Designing a minibinder against a Faithunavirus KTSC domain-containing protein

The target is a KTSC domain-containing protein from Faithunavirus, possibly a single domain of it.

Target sequence: MNANLRAYIAHTAKAHGWAVLKTEQDPVDKARGITVVAYTRGDTRIYVSWRGPYDVVTAVWDYCGPTQRFAYGSALTKALAVQQWLVR

Starting binder sequence: SKKEKHVESILEQIKDTIEFYSDNREEVEKNKDKKDFFEMAIKLYNFIKKYGKKGEYKKVLDYLEKALSKTTNEDEKLVLKMLIDQFKELQ

All structures and binding outcomes described here are computed predictions, not experimental measurements.

Round 1. The replacement E8F, in the binder's first helix, gives a design that is predicted to bind more weakly than the starting one. It trades a negatively charged side chain for an aromatic ring. Neither version settles into a reliable position on the target, so there are no trustworthy contacts to explain the difference. The starting sequence remains the working design.

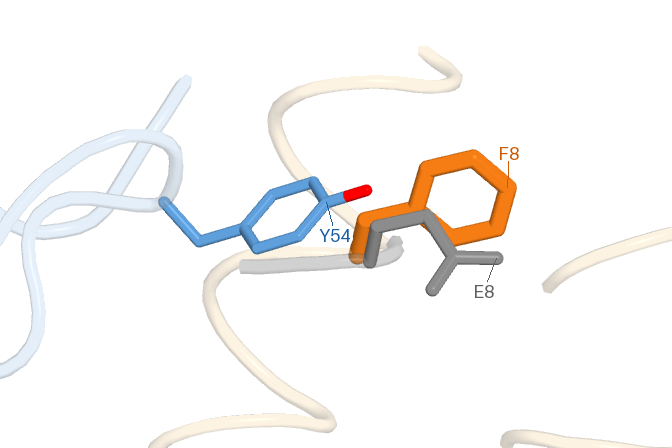
E8F is shown near target Y54, with the old side chain in gray, the new one in orange and target residues in blue, as in every close-up. Only one of the repeated predictions is pictured each time, with dashes for its possible hydrogen bonds; the discussion ignores those that don't recur across predictions.

Round 2. With H6G, also in the first helix, the binder is again predicted to bind more weakly. Glycine has no side chain and tends to loosen a helix, and either property could matter. The binder's placement is still too uncertain to test these ideas, and H6 stays.

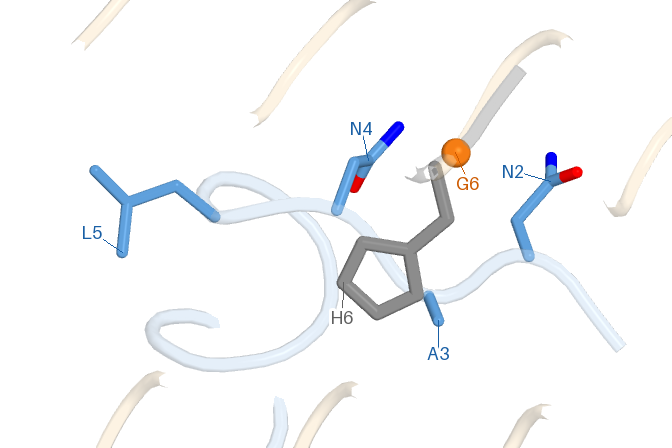
H6G is shown with target N2, A3, N4 and L5.

Round 3. Weaker binding is also predicted for D16S, farther along the same helix. Serine is shorter than aspartate and lacks its charge. Without a dependable model of either complex, the loss cannot be traced to a particular target residue, and the replacement is dropped.

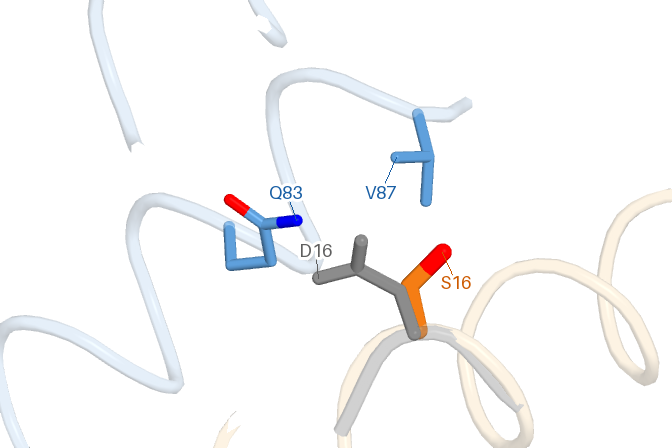
D16S is shown with target Q83 and V87, with the old binder laid onto the new pose.

Round 4. D16F, at the same position, is predicted to bind more weakly too. A small polar side chain and a large nonpolar one have now both fared worse, which suggests that aspartate's charge or shape is useful here. The docking remains unresolved, so this is only a hint. The working design keeps D16.

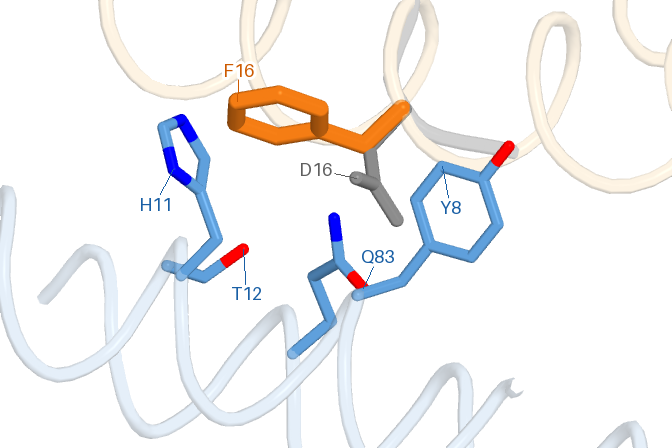
D16F is shown with target Y8, H11, T12 and Q83, with the old binder laid onto the new pose.

Round 5. F37H changes the binder's second helix, and the result is predicted to bind more weakly. Histidine keeps a flat ring but is smaller and more polar than phenylalanine. Neither version has a well-defined binding mode that could account for the result, and F37 is retained.

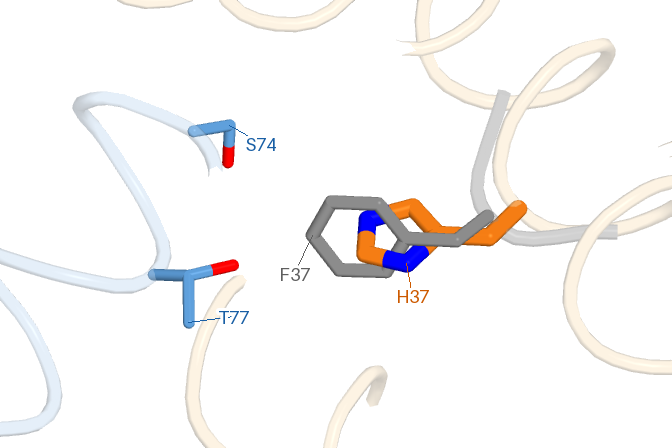
F37H is shown with target S74 and T77.

Round 6. Q86N, in the binder's fourth helix, leaves predicted binding about the same. The side chain loses one carbon but keeps its polar amide, and the binder still finds no convincing position on the target. The working design is unchanged.

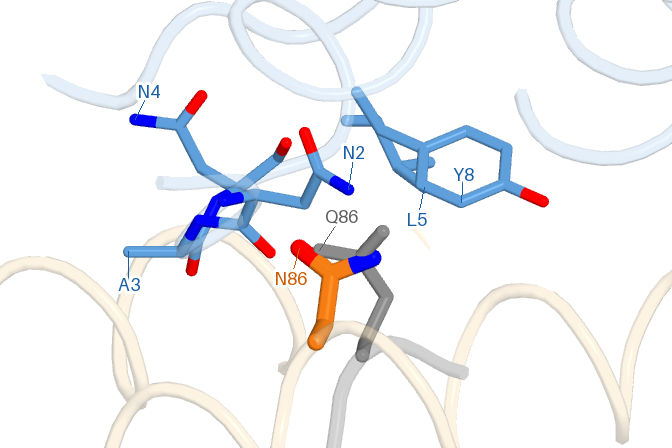
Q86N is shown with target N2, A3, N4, L5 and Y8.

Round 7. With Q86I, the binder is predicted to bind far more tightly, and for the first time the complex is modelled with confidence. I86 rests against target A3, N4, L5 and Y8, where the opening loop runs into a helix. The alanine, leucine and tyrosine offer nonpolar surface that suits a branched hydrocarbon side chain, whereas an amide buried there would give up hydrogen bonds to water. Since asparagine made no real difference, the gain probably comes from hydrophobic packing. Q86I enters the working design.

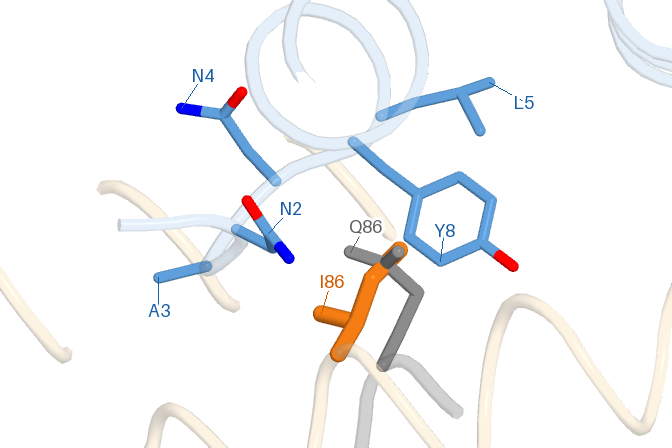
Q86I is shown with target N2, A3, N4, L5 and Y8.

Round 8. M82Q, one helical turn from I86, is predicted to bind far more weakly than the new working design. Methionine lies against target L5, Y8, L80 and Q83, while glutamine keeps only the contact with Y8. The two side chains are similar in length, so polarity is the likely problem: an amide is a poor partner for the target's leucines. M82 stays, and together with I86 it appears to form a hydrophobic anchor around target L5 and Y8.

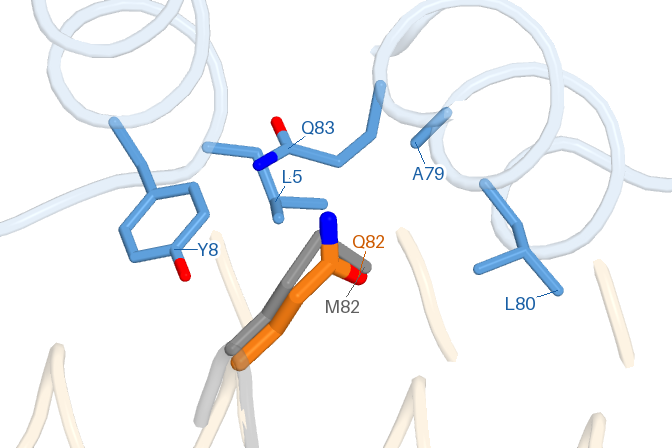
M82Q is shown with target L5, Y8, A79, L80 and Q83.

Round 9. Predicted binding hardly changes with Y21Q, in the first helix. The tyrosine touches target S74, while glutamine makes no consistent contact with the target, and binder F37 also loses its contact with target L76. These contacts seem to contribute little, a reminder that not everything touching in a model matters equally. With no gain from the replacement, Y21 is kept.

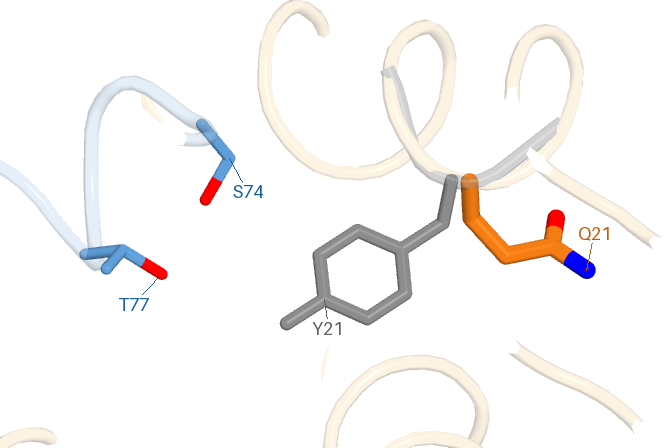
Y21Q is shown with target S74 and T77.

Round 10. H6D returns to a first-helix position, and this design is predicted to bind more tightly. Histidine already sits against target A3 and N4 and forms a hydrogen bond to N4. Aspartate preserves all of this and adds a hydrogen bond to the backbone of A3, while binder K2 gains one to target N2. A short carboxylate is a good acceptor for exposed backbone NH groups, which plausibly explains its fit to this loop. The working design now carries D6 and I86.

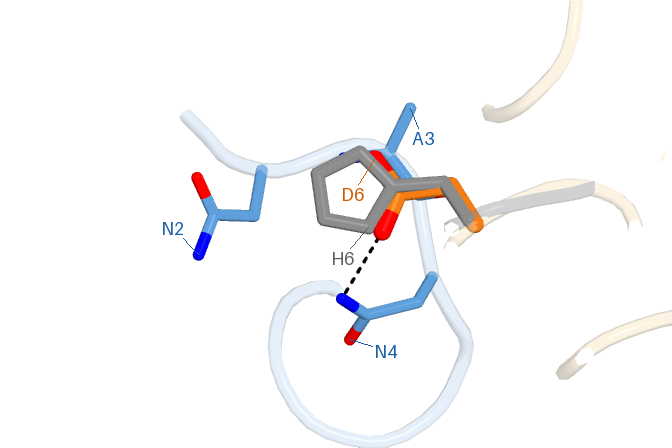
H6D is shown with target N2, A3 and N4.

Round 11. E12A, in the first helix, is predicted to bind about as tightly as the working design. Glutamate lies along target Y54, whereas the much shorter alanine only grazes Y54 and V56. Most of the side chain can go at no clear cost, so neither its charge nor its packing seems essential. The replacement is not carried forward.

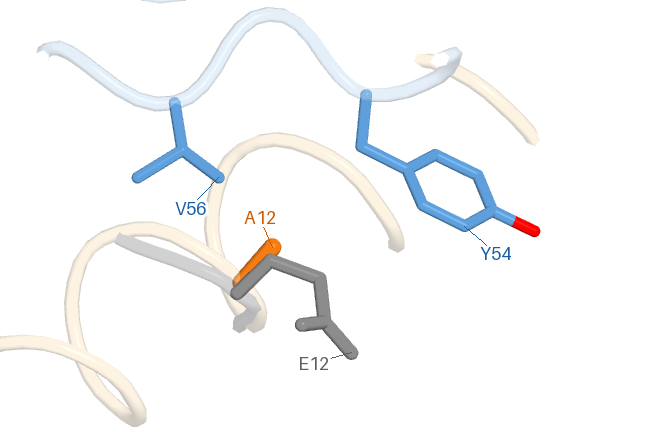
E12A is shown with target Y54 and V56.

Round 12. Near the start of the binder's first helix, K2M makes no clear difference to predicted binding. Lysine touches target N2 and forms a hydrogen bond with it, while methionine loses the bond and scarcely reaches that residue. This suggests that the K2 bond was not the main source of the gain in round 10. K2 remains in the working design.

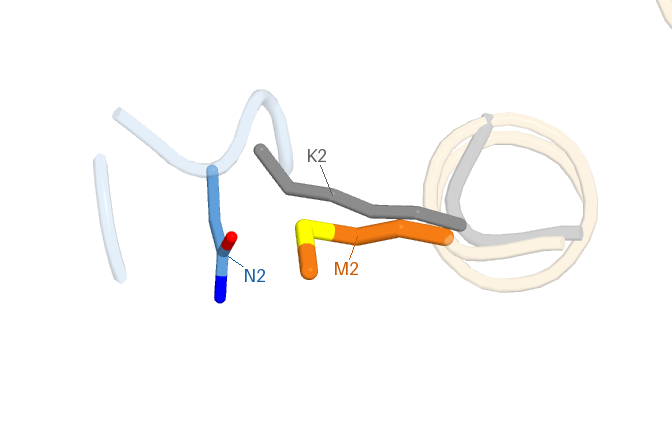
K2M is shown with target N2.

Round 13. The first-helix replacement T17Y yields a binder predicted to bind far more weakly. Threonine fits against target S74 and L76 and forms a hydrogen bond to the backbone of L76, where a target loop turns into a helix. With tyrosine, the binder can no longer be placed reliably at all. Both residues have a hydroxyl, but tyrosine carries it at the far end of a bulky ring, which probably cannot fit or make the same bond. T17 is kept.

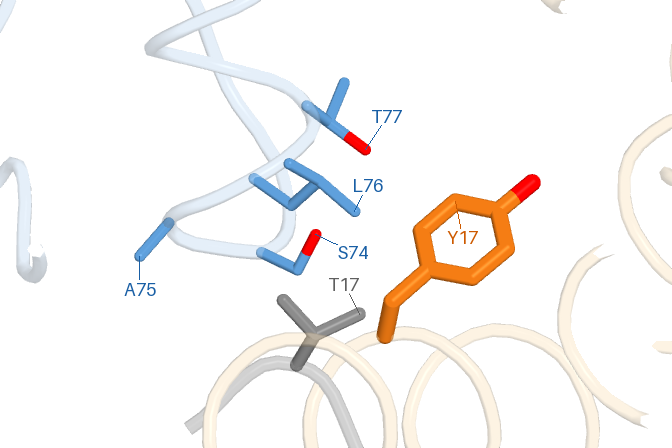
T17Y is shown with target S74, A75, L76 and T77.

Round 14. L90E, at the end of the fourth helix, is predicted to bind more weakly. Both side chains touch target A3, but a charged group is a less natural neighbour for alanine's methyl than leucine is. Elsewhere, binder K2 loses its hydrogen bond to target N2 and binder Y21 loses contact with target S74. Rounds 9 and 12 suggest those losses are individually cheap, so the poorer chemical match may be responsible, though the contacts do not settle it. The working design retains L90.

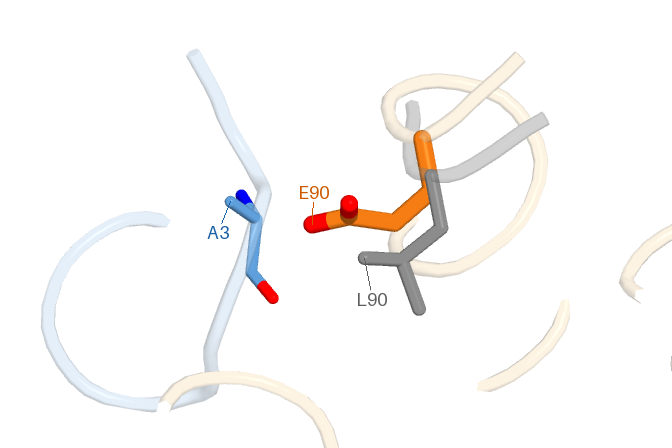
L90E is shown with target A3.

Round 15. Far weaker binding is predicted for D6W, in the first helix. Tryptophan lies against target N2, A3 and N4, but the hydrogen bonds to N4 and the A3 backbone are gone. Binder K2 also loses its bond to target N2, binder K5 its contact with target Y54, and binder I86 its contact with target N4. The large ring may be nudging the binder out of place. With glycine, histidine, aspartate and tryptophan all tried, this position appears to reward well-placed hydrogen bonds over mere size, and D6 stays.

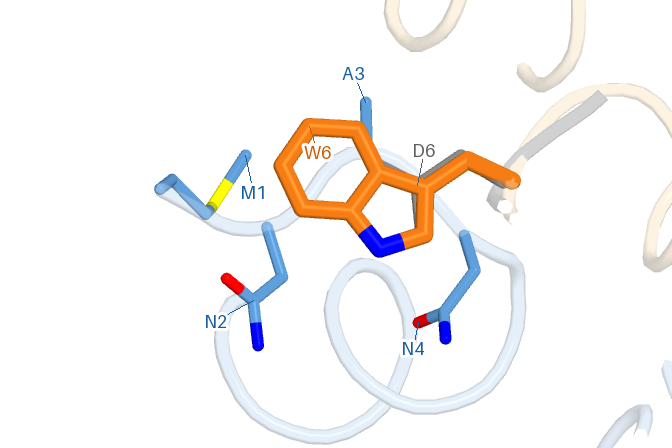
D6W is shown with target M1, N2, A3 and N4.

Round 16. With Q13N, in the middle of the first helix, the binder is predicted to bind more tightly. Glutamine touches target L5 and V56 and forms hydrogen bonds to the backbone of D55 and V57, at the start of a strand. Asparagine keeps these interactions and also meets target A75, while binder D6 gains contact with target N2. The shorter, less flexible side chain may make the same bonds while letting the surfaces sit closer. Q13N joins the working design.

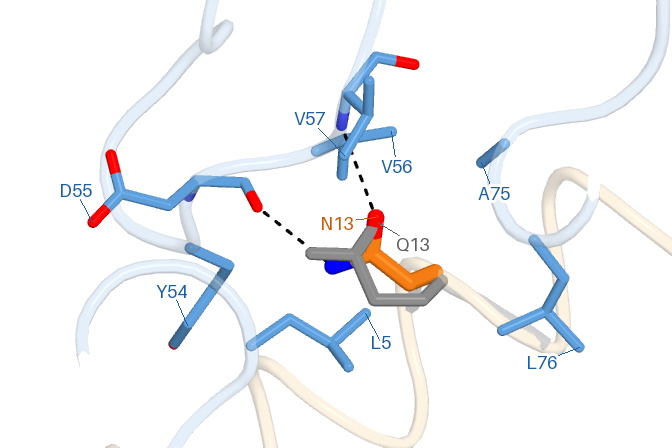
Q13N is shown with target L5, Y54, D55, V56, V57, A75 and L76.

The best design overall carries H6D, Q13N and Q86I. Its interface is modelled with confidence, and it is predicted to bind far more tightly than the starting binder.

Final binder sequence: SKKEKDVESILENIKDTIEFYSDNREEVEKNKDKKDFFEMAIKLYNFIKKYGKKGEYKKVLDYLEKALSKTTNEDEKLVLKMLIDIFKELQ

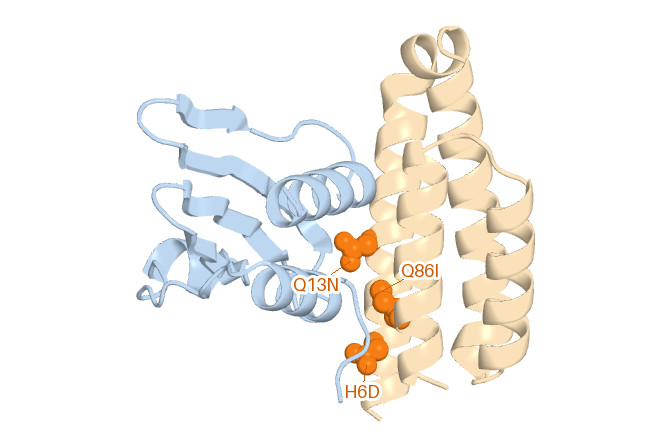
The whole final complex is shown with the target in pale blue, the binder in pale orange and the side chains that differ from the start as orange spheres.

For this target, the predictions favor a hydrophobic anchor on the binder's fourth helix. Binder M82 and I86 cover target L5 and Y8, and nonpolar side chains do far better than amides at both positions. Leucine is preferred to glutamate at binder position 90, beside target A3. Binder L78 and V79 extend the packing to target L80, and binder D85 forms a hydrogen bond to target Y8, although these residues were not varied.

On the first helix, the predictions favor short polar side chains that bond to the target's backbone: binder D6 to target A3, binder N13 to target D55 and V57, and binder T17 to target L76. Binder D16 fits this pattern in the final model, with a bond to the backbone of target A75 and a salt bridge to target R51. Its replacements, like those of binder E8 and F37, were tried only while the binder's placement was uncertain, so the case for keeping these residues is less firm. Binder positions 2, 12 and 21 tolerate the replacements tried. The changes to avoid most, according to the models, are polar groups in the hydrophobic anchor and large aromatic rings at binder positions 6 and 17.